Client: The target is UPF0102 protein COT45_02240, from candidate-phyla bacteria.

Target sequence: MDTRRQFGIGGEEKASGFLRNKGYCILDRNYRRKGGEVDIVCEKKGTVVFVEVKRRKTDLFGEPFEAVDERKRRRIARNAKRWLYEKKLLGKCDVRFDIVSIIQRNGREEIAHIEDAFRP

Starting nanobody: QVKLEESGGGSVQAGGSLRLSCAASGHTYGKYEIGWFRQVPGKEREGVARIETDDGSTWYADSVRDRFTISQDNAKNTVYLQMNSLKLEDTAIYYCTLIFIMRRGHIVTIYVWGQGTQVTVSS

Predicted starting complex, target first:
């Protein structure tokens, strides 16, 4: 069994649980369409949030968080627009793009939630 | 770097009590919350109790309200969770958690978990 595949799935489950404990309602996970995927779609107080989940090897406290490259941002934005259209929400709600970074170091786990991490 | 050390877990019969401790050390800036999450194997972690270090405000999950009490010793950066009237459903791994917010052009919320301590409640 491929342990990397299991860890990847575990990362999104952890991010979902973390967001839920912060009061977000999870609307969708692993939303896939041609050209890309959105890891988590969630909502809080009328704002729909599209979340990219990342795993990192470095300690977040001592280093700046990693930006999402421009190509990936465009793909996420396209799929976010498709999701909003399918749910009849396009143009009807506030939208935000977040990152959740999961860092595993020396058997410990740290999770960082970067709100409004990028604008398409 | 922040370190969290948990202790006080163990086995107890239903109706009993346990007291968990968490010592936080290392560098933290600004306001933060420290508290406890718990996890039953195969389920998501859930928040149990938190205390805000600045004003002492507390929060409790509905399932533990009136049974659990969180308190803090600011001089030692130690947080205690007094768990009374324990139930079978309180069996879980309890993680001390430090939560803080920083701004670096963005709002960043950071959670740091300890290694966890097992609490087992039996009938």
């Amino acid at each position: 069994m491929d342990t990397r595949r299991q860890f990847g799935i575990g990362g999104e489950e952890k991010a979902s649980g973390f967001l839920r404990n912060k009061g977000y309602c999870i609307l969708d996970r692993n939303y896939r369409r041609k050209g890309g995927e959105v890891d988590i779609v969630c909502e809080k107080k009328g704002t729909v949030v599209f979340v990219e989940v990342k795993r990192r090897k470095t300690d977040l406290f001592g280093e700046p968080f990693e930006a999402v490259d421009e190509r990936k941002r465009r793909r996420i934005a396209r799929n976010a627009k498709r999701w909003l259209y399918e749910k009849k929400l396009l143009g009807k709600c506030d939208v935000r793009f977040d990152i959740v970074s999961i860092i595993q170091r020396n058997g410990r786990e740290e999770i960082a939630h970067i709100e409004d991490a990028f604008r398409p | 770097q922040v370190k969290l050390e948990e202790s006080g877990g163990g086995s107890v019969q239903a109706g009993g009590s346990l007291r968990l401790s968490c010592a936080a050390s290392g560098h933290t800036y600004g306001k933060y919350e420290i508290g406890w999450f718990r996890q039953v194997p195969g389920k998501e972690r859930e928040g149990v109790a938190r205390i805000e270090t600045d004003d002492g405000s507390t929060w409790y999950a509905d399932s533990v309200r009136d049974r659990f009490t969180i308190s803090q010793d600011n001089a030692k950066n130690t947080v205690y969770l007094q768990m009374n009237s324990l139930k079978l459903e309180d069996t879980a791994i309890y993680y001390c958690t430090l939560i803080f917010i920083m701004r670096r052009g963005h709002i960043v919320t950071i959670y740091v978990w300890g290694q966890g301590t097992q609490v087992t409640v039996s009938s």

Consultant: Every structure and outcome here is a computed prediction, with no experiment behind it.

Client: Numbering sequentially along each chain, the first candidate changes binder M to F at position 102 and Y to A at position 111. What happens?

Consultant: M102 has no steady contact, while Y111 rests against target F18 and K22 and pairs backbones with target I111. The candidate ranks far worse, with no reliable pose. Losing the ring's packing may be responsible, though neither change is isolated. The starting design remains the incumbent.

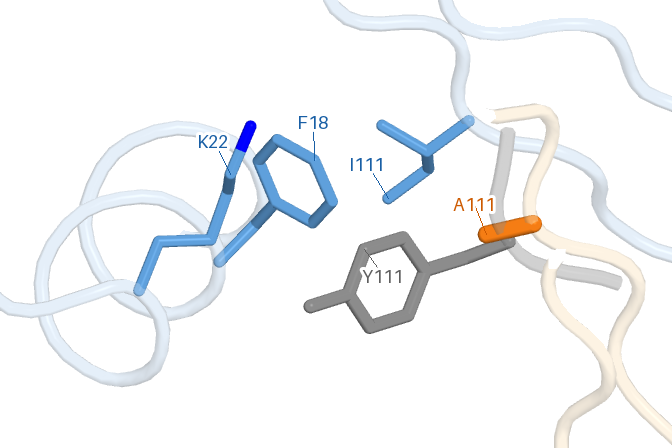
Y to A at position 111, overlaid on the earlier pose, with the old side chain gray, the new orange, and target F18, K22 and I111 blue. Throughout, dashed lines are the polar contacts of just the one model drawn; only those that persist from model to model count as bonds in the text.

Client: What about I to V at position 101 and I to K at position 107?

Consultant: I101 has no regular partner; I107 lies against target E115, their backbones hydrogen-bonded. This ranks better and becomes the incumbent. K107 keeps both contacts and adds a salt bridge to E115, which probably outweighs a lost hydrogen bond between binder T109 and target K22.

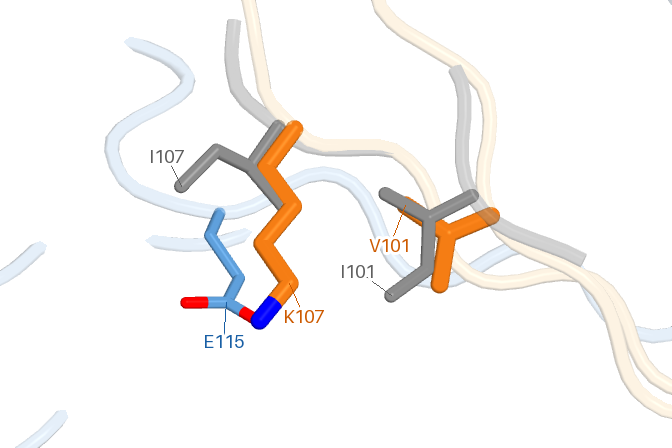
I to K at position 107 and I to V at position 101, with target E115.

Client: And R to Y at position 104 with I to Q at position 110?

Consultant: R104 hydrogen-bonds to the backbone of target F61 and E63, and binder I110 touches target F61 and A112. The pair is expected to hurt badly, leaving no dependable pose. Polar glutamine may suit that nonpolar patch poorly.

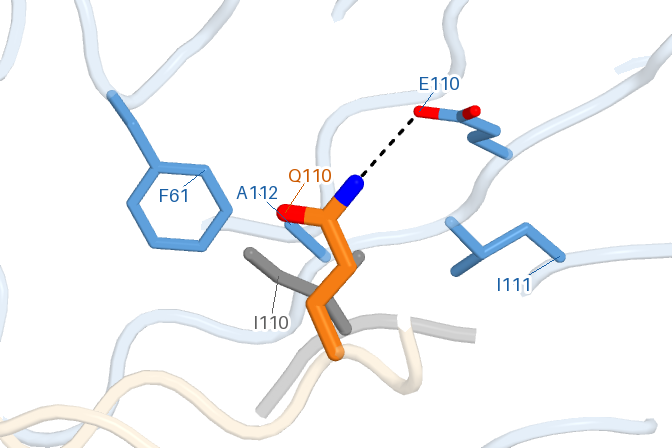
I to Q at position 110, with target F61 and A112.

Client: How do H to W at position 106 and V to N at position 108 fare?

Consultant: H106 sits against target I114 and A117 and hydrogen-bonds to the backbone of target D116; V108 also meets I114. The candidate ranks far worse and cannot be placed confidently. Tryptophan may be too bulky, or asparagine too polar beside I114.

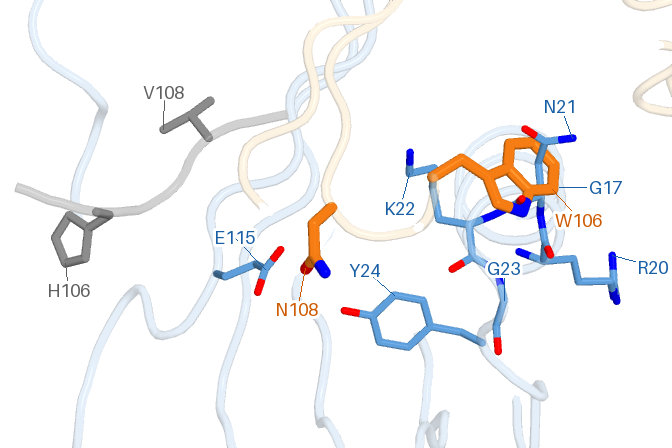
H to W at position 106 and V to N at position 108, overlaid on the earlier pose, with target N21, K22 and E115.

Client: What of F to V at position 100 and Y to E at position 111?

Consultant: F100 contacts target F61; Y111 still meets target F18, K22 and I111. These changes are expected to help, and both carry forward. V100 has no steady contact, while binder E111 keeps F18 and the backbone bond. Binder T109 regains its contacts with K22, though binder V112 and W113 lose packing and binder R45 nears the like-charged target K14. An acid near K22 may be favorable, but no salt bridge appears, so the contacts explain little.

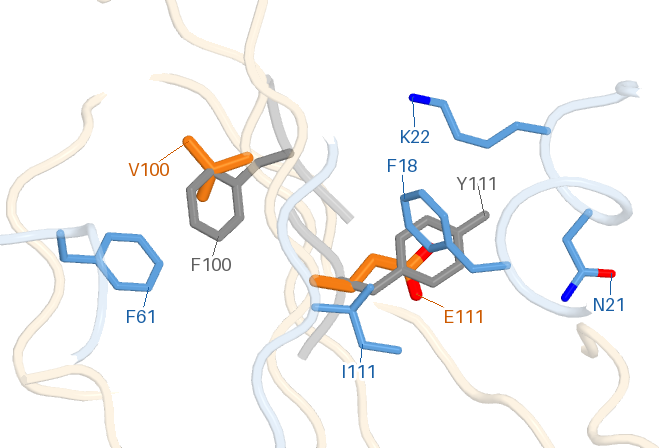
Y to E at position 111 and F to V at position 100, with target F18, K22 and F61.

Client: Next, T to S at position 28 and R to G at position 104?

Consultant: T28 makes no lasting contact, and R104 only grazes the target loop from F61 to P64. The ranking is about level, so the incumbent stays. G104 leaves the loop, and binder V2 and Y29 lose contacts with target R108 and F61 respectively, suggesting these are all peripheral.

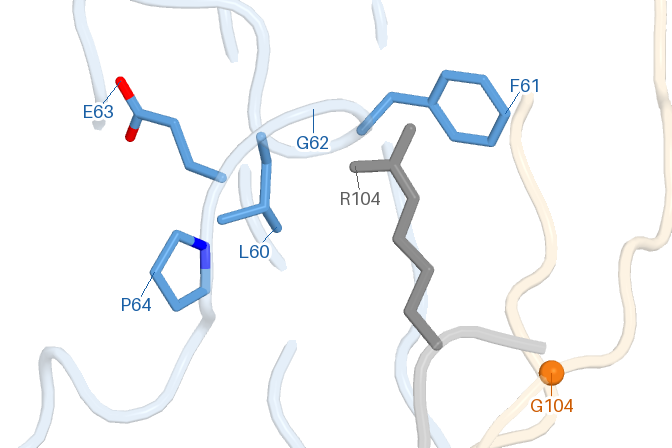
R to G at position 104, with target L60 through P64.

Client: How about Y to M at position 29 and T to R at position 109?

Consultant: Y29 leans on target F61. Binder T109 touches target F18, packs against and hydrogen-bonds to target K22, and pairs backbones with target H113. This ranks far worse, without a credible pose. Arginine could crowd the site and repel K22, though losing Y29 may contribute.

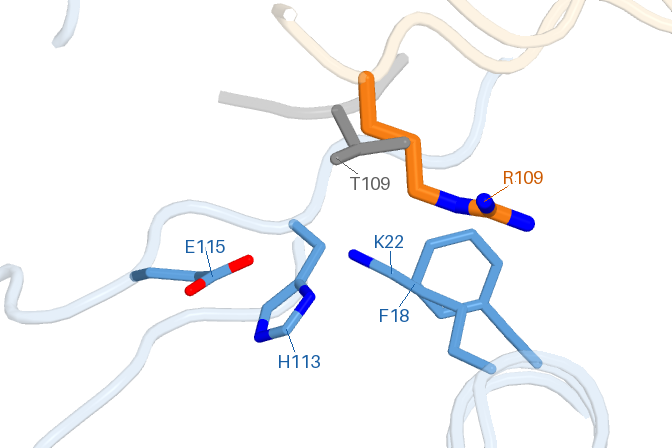
T to R at position 109, overlaid on the earlier pose, with target F18, K22 and H113.

Client: And T to Q at position 109 with E to N at position 111?

Consultant: T109 has those same contacts, and binder E111 touches target F18 and bonds to the backbone of target I111. The changes are expected to hurt greatly; no convincing complex emerges. Glutamine may fit less well than branched threonine, and asparagine removes a negative charge near target K22.

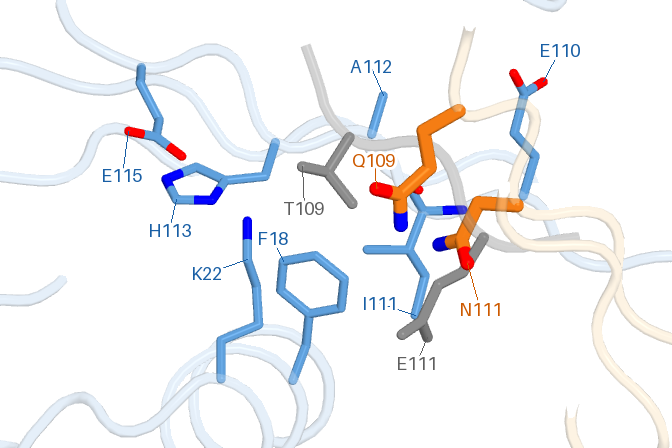
T to Q at position 109 and E to N at position 111, overlaid on the earlier pose, with target F18, K22 and H113.

Client: What comes of K to G at position 107 and V to M at position 108?

Consultant: K107 holds target E115 through backbone and side chain, and V108 rests on target I114. The candidate ranks much worse, its placement uncertain. Glycine cannot form the salt bridge and may loosen the paired backbone, while methionine may be too long.

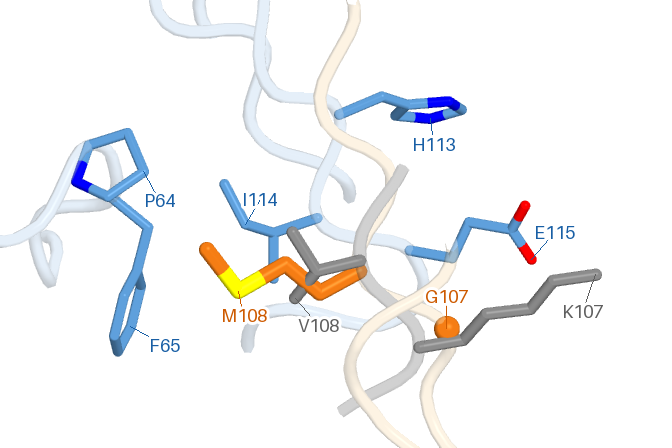
K to G at position 107 and V to M at position 108, with target I114 and E115.

Client: Consider H to L at position 106 and E to V at position 111.

Consultant: H106 engages target I114, D116 and A117; binder E111 engages target F18 and I111. This ranks far worse. V111 preserves its position's contacts, but L106 keeps only I114. Binder Y29 and I110 also lose target F61, and binder T109 loses F18. Histidine's missing hydrogen bond is a plausible cause, as is the missing charge.

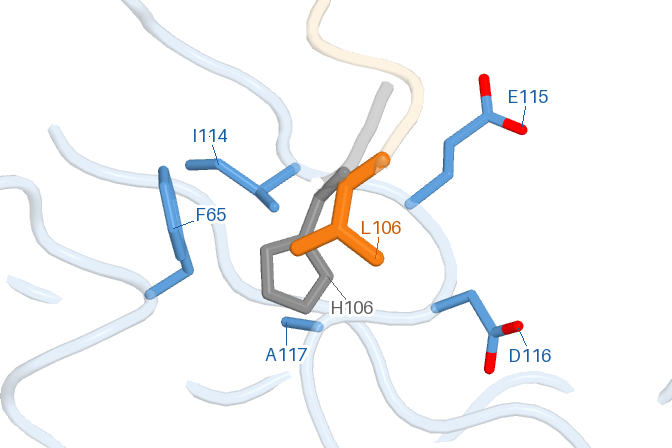
H to L at position 106, with target I114, D116 and A117.

Client: What about H to D at position 106 and V to L at position 112?

Consultant: H106 has the same partners, and V112 touches target F61. The pair is expected to hurt severely, and no pose is trustworthy. Aspartate may be repelled by target E115 and D116, or leucine may fit poorly against F61.

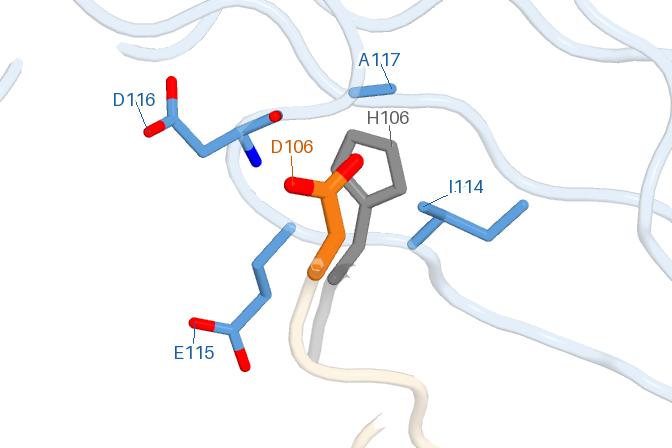
H to D at position 106, with target I114 through A117.

Client: And T to L at position 109 with E to R at position 111?

Consultant: Both old residues touch target F18 and pair with the target's backbone, and T109 also bonds to target K22. The candidate ranks far worse, with no settled pose. Leucine adds bulk, and arginine plausibly repels K22.

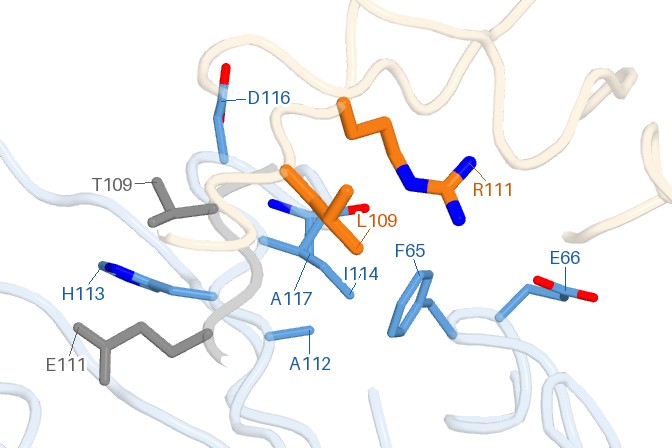
T to L at position 109 and E to R at position 111, overlaid on the earlier pose, with target A112, H113 and I114.

Client: How do E to R at position 52 and I to T at position 99 fare?

Consultant: Neither old residue contacts the target steadily. The candidate ranks better and becomes the incumbent. R52 has no partner and T99 only brushes target K22, but binder E111 now forms a salt bridge with K22, while binder T109 lets go of it. The benefit may be indirect, through that rearrangement, and neither change alone can be credited.

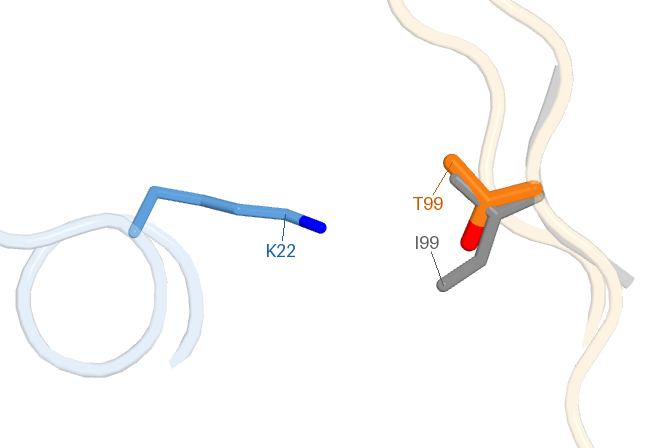
I to T at position 99, with target K22.

Client: What of R to Y at position 104 and T to S at position 109?

Consultant: R104 skims target G62 and E63, and T109 pairs backbones with target H113. This is expected to hurt substantially. Y104 reaches target P64, and S109 keeps the backbone bond and adds a hydrogen bond to target K22, but binder E111 loses its salt bridge. That loss may outweigh the new contacts.

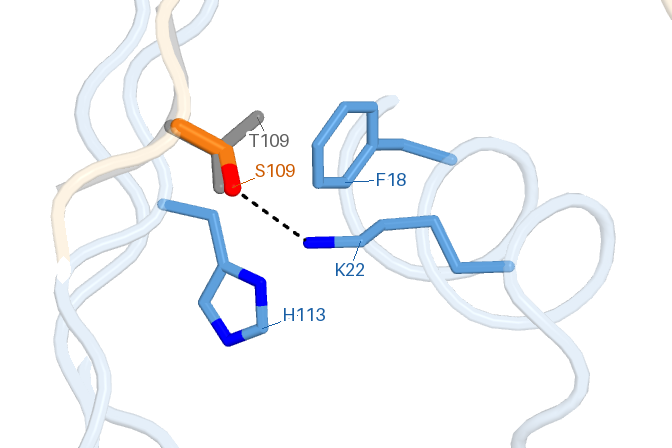
T to S at position 109, with target F18, K22 and H113.

Client: Next, R to G at position 104 and V to I at position 108?

Consultant: R104 lightly touches that same loop, and V108 meets target I114. The ranking barely moves, so the incumbent stays. G104 has no steady contact, while I108 keeps I114 and adds target F65. A slightly larger branched side chain seems tolerated.

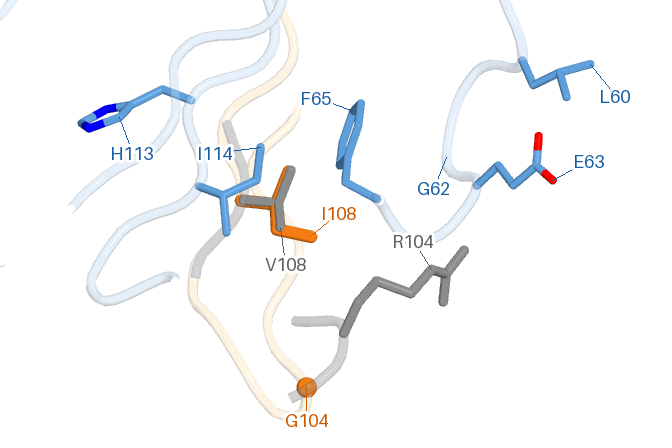
R to G at position 104 and V to I at position 108, with target E63, F65 and I114.

Client: And G to R at position 105 with V to I at position 108?

Consultant: G105 has no stable partner, and V108 lies against target I114. This ranks about the same and is not carried forward. R105 finds no partner either and I108 keeps I114, which probably explains the tie.

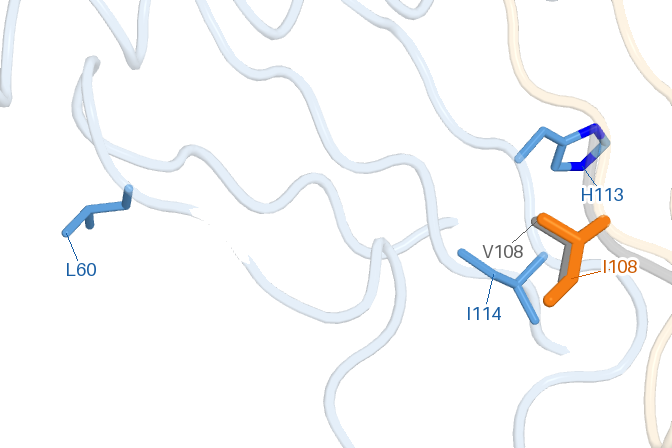
V to I at position 108, with target L60, H113 and I114.

Client: What about I to K at position 110 and V to N at position 112?

Consultant: Binder I110 nestles against target L60, F61 and E110, and V112 shares F61. The candidate ranks far worse and lacks a reliable pose. Polar replacements likely spoil the hydrophobic cover over L60 and F61, despite the nearby acid.

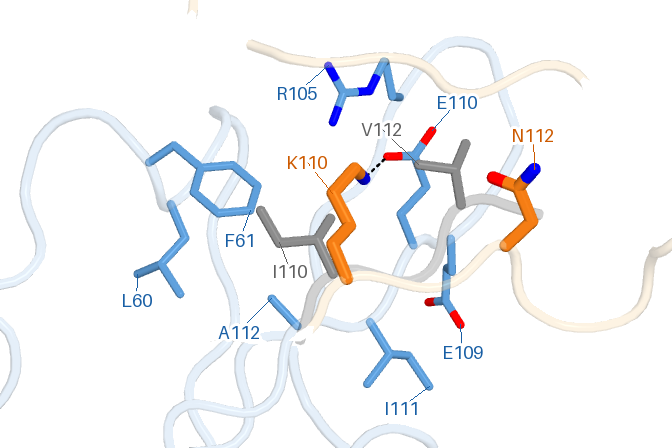
I to K at position 110 and V to N at position 112, with target L60, F61 and E110.

Client: And V to T at position 108 with I to L at position 110?

Consultant: V108 contacts target I114, and binder I110 contacts target L60, F61 and E110. These are expected to hurt badly, with no clear placement. Threonine puts a hydroxyl at a nonpolar contact and leucine shifts a branch point, so similar size is apparently insufficient.

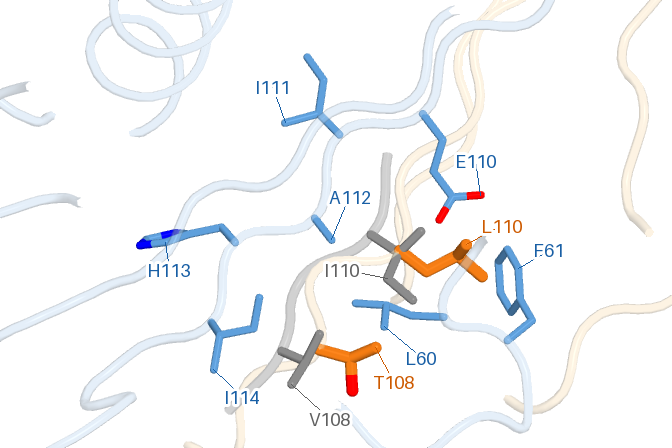
V to T at position 108 and I to L at position 110, overlaid on the earlier pose, with target L60, F61 and I114.

Client: Which design is best overall?

Consultant: The incumbent, which ranks far better than the start and has a confidently predicted interface. It carries R52, T99, V100, V101, K107 and E111.

Final sequence: QVKLEESGGGSVQAGGSLRLSCAASGHTYGKYEIGWFRQVPGKEREGVARIRTDDGSTWYADSVRDRFTISQDNAKNTVYLQMNSLKLEDTAIYYCTLTVVMRRGHKVTIEVWGQGTQVTVSS

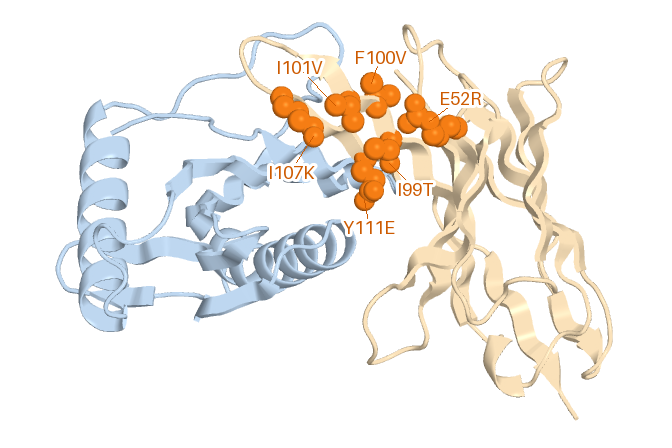
The whole final complex, target pale blue and binder pale orange, with side chains that differ from the start as orange spheres.

Client: What does this target want from a binder?

Consultant: The predictions favor a CDR3 loop running alongside the target's strand, with binder positions 107, 109, 111 and framework 113 pairing backbones with target E115, H113, I111 and E109 respectively. They also favor complementary charges: lysine at 107 for target E115, glutamate at 111 for target K22, and framework E44 and R45 for target R20 and E109.

For packing, they favor histidine at 106 and valine or isoleucine at 108 against target I114, threonine at 109, and isoleucine at 110 with valine at 112 against target F61, which binder V100 and M102 also touch. Binder positions 104 and 105 look more permissive, although both candidates with tyrosine at 104 rank far worse.

The predictions argue against polar side chains at binder positions 108, 110 and 112, replacing H106 or T109, and giving up the charges at 107 and 111. Because the changes come in pairs, each preference remains an inference.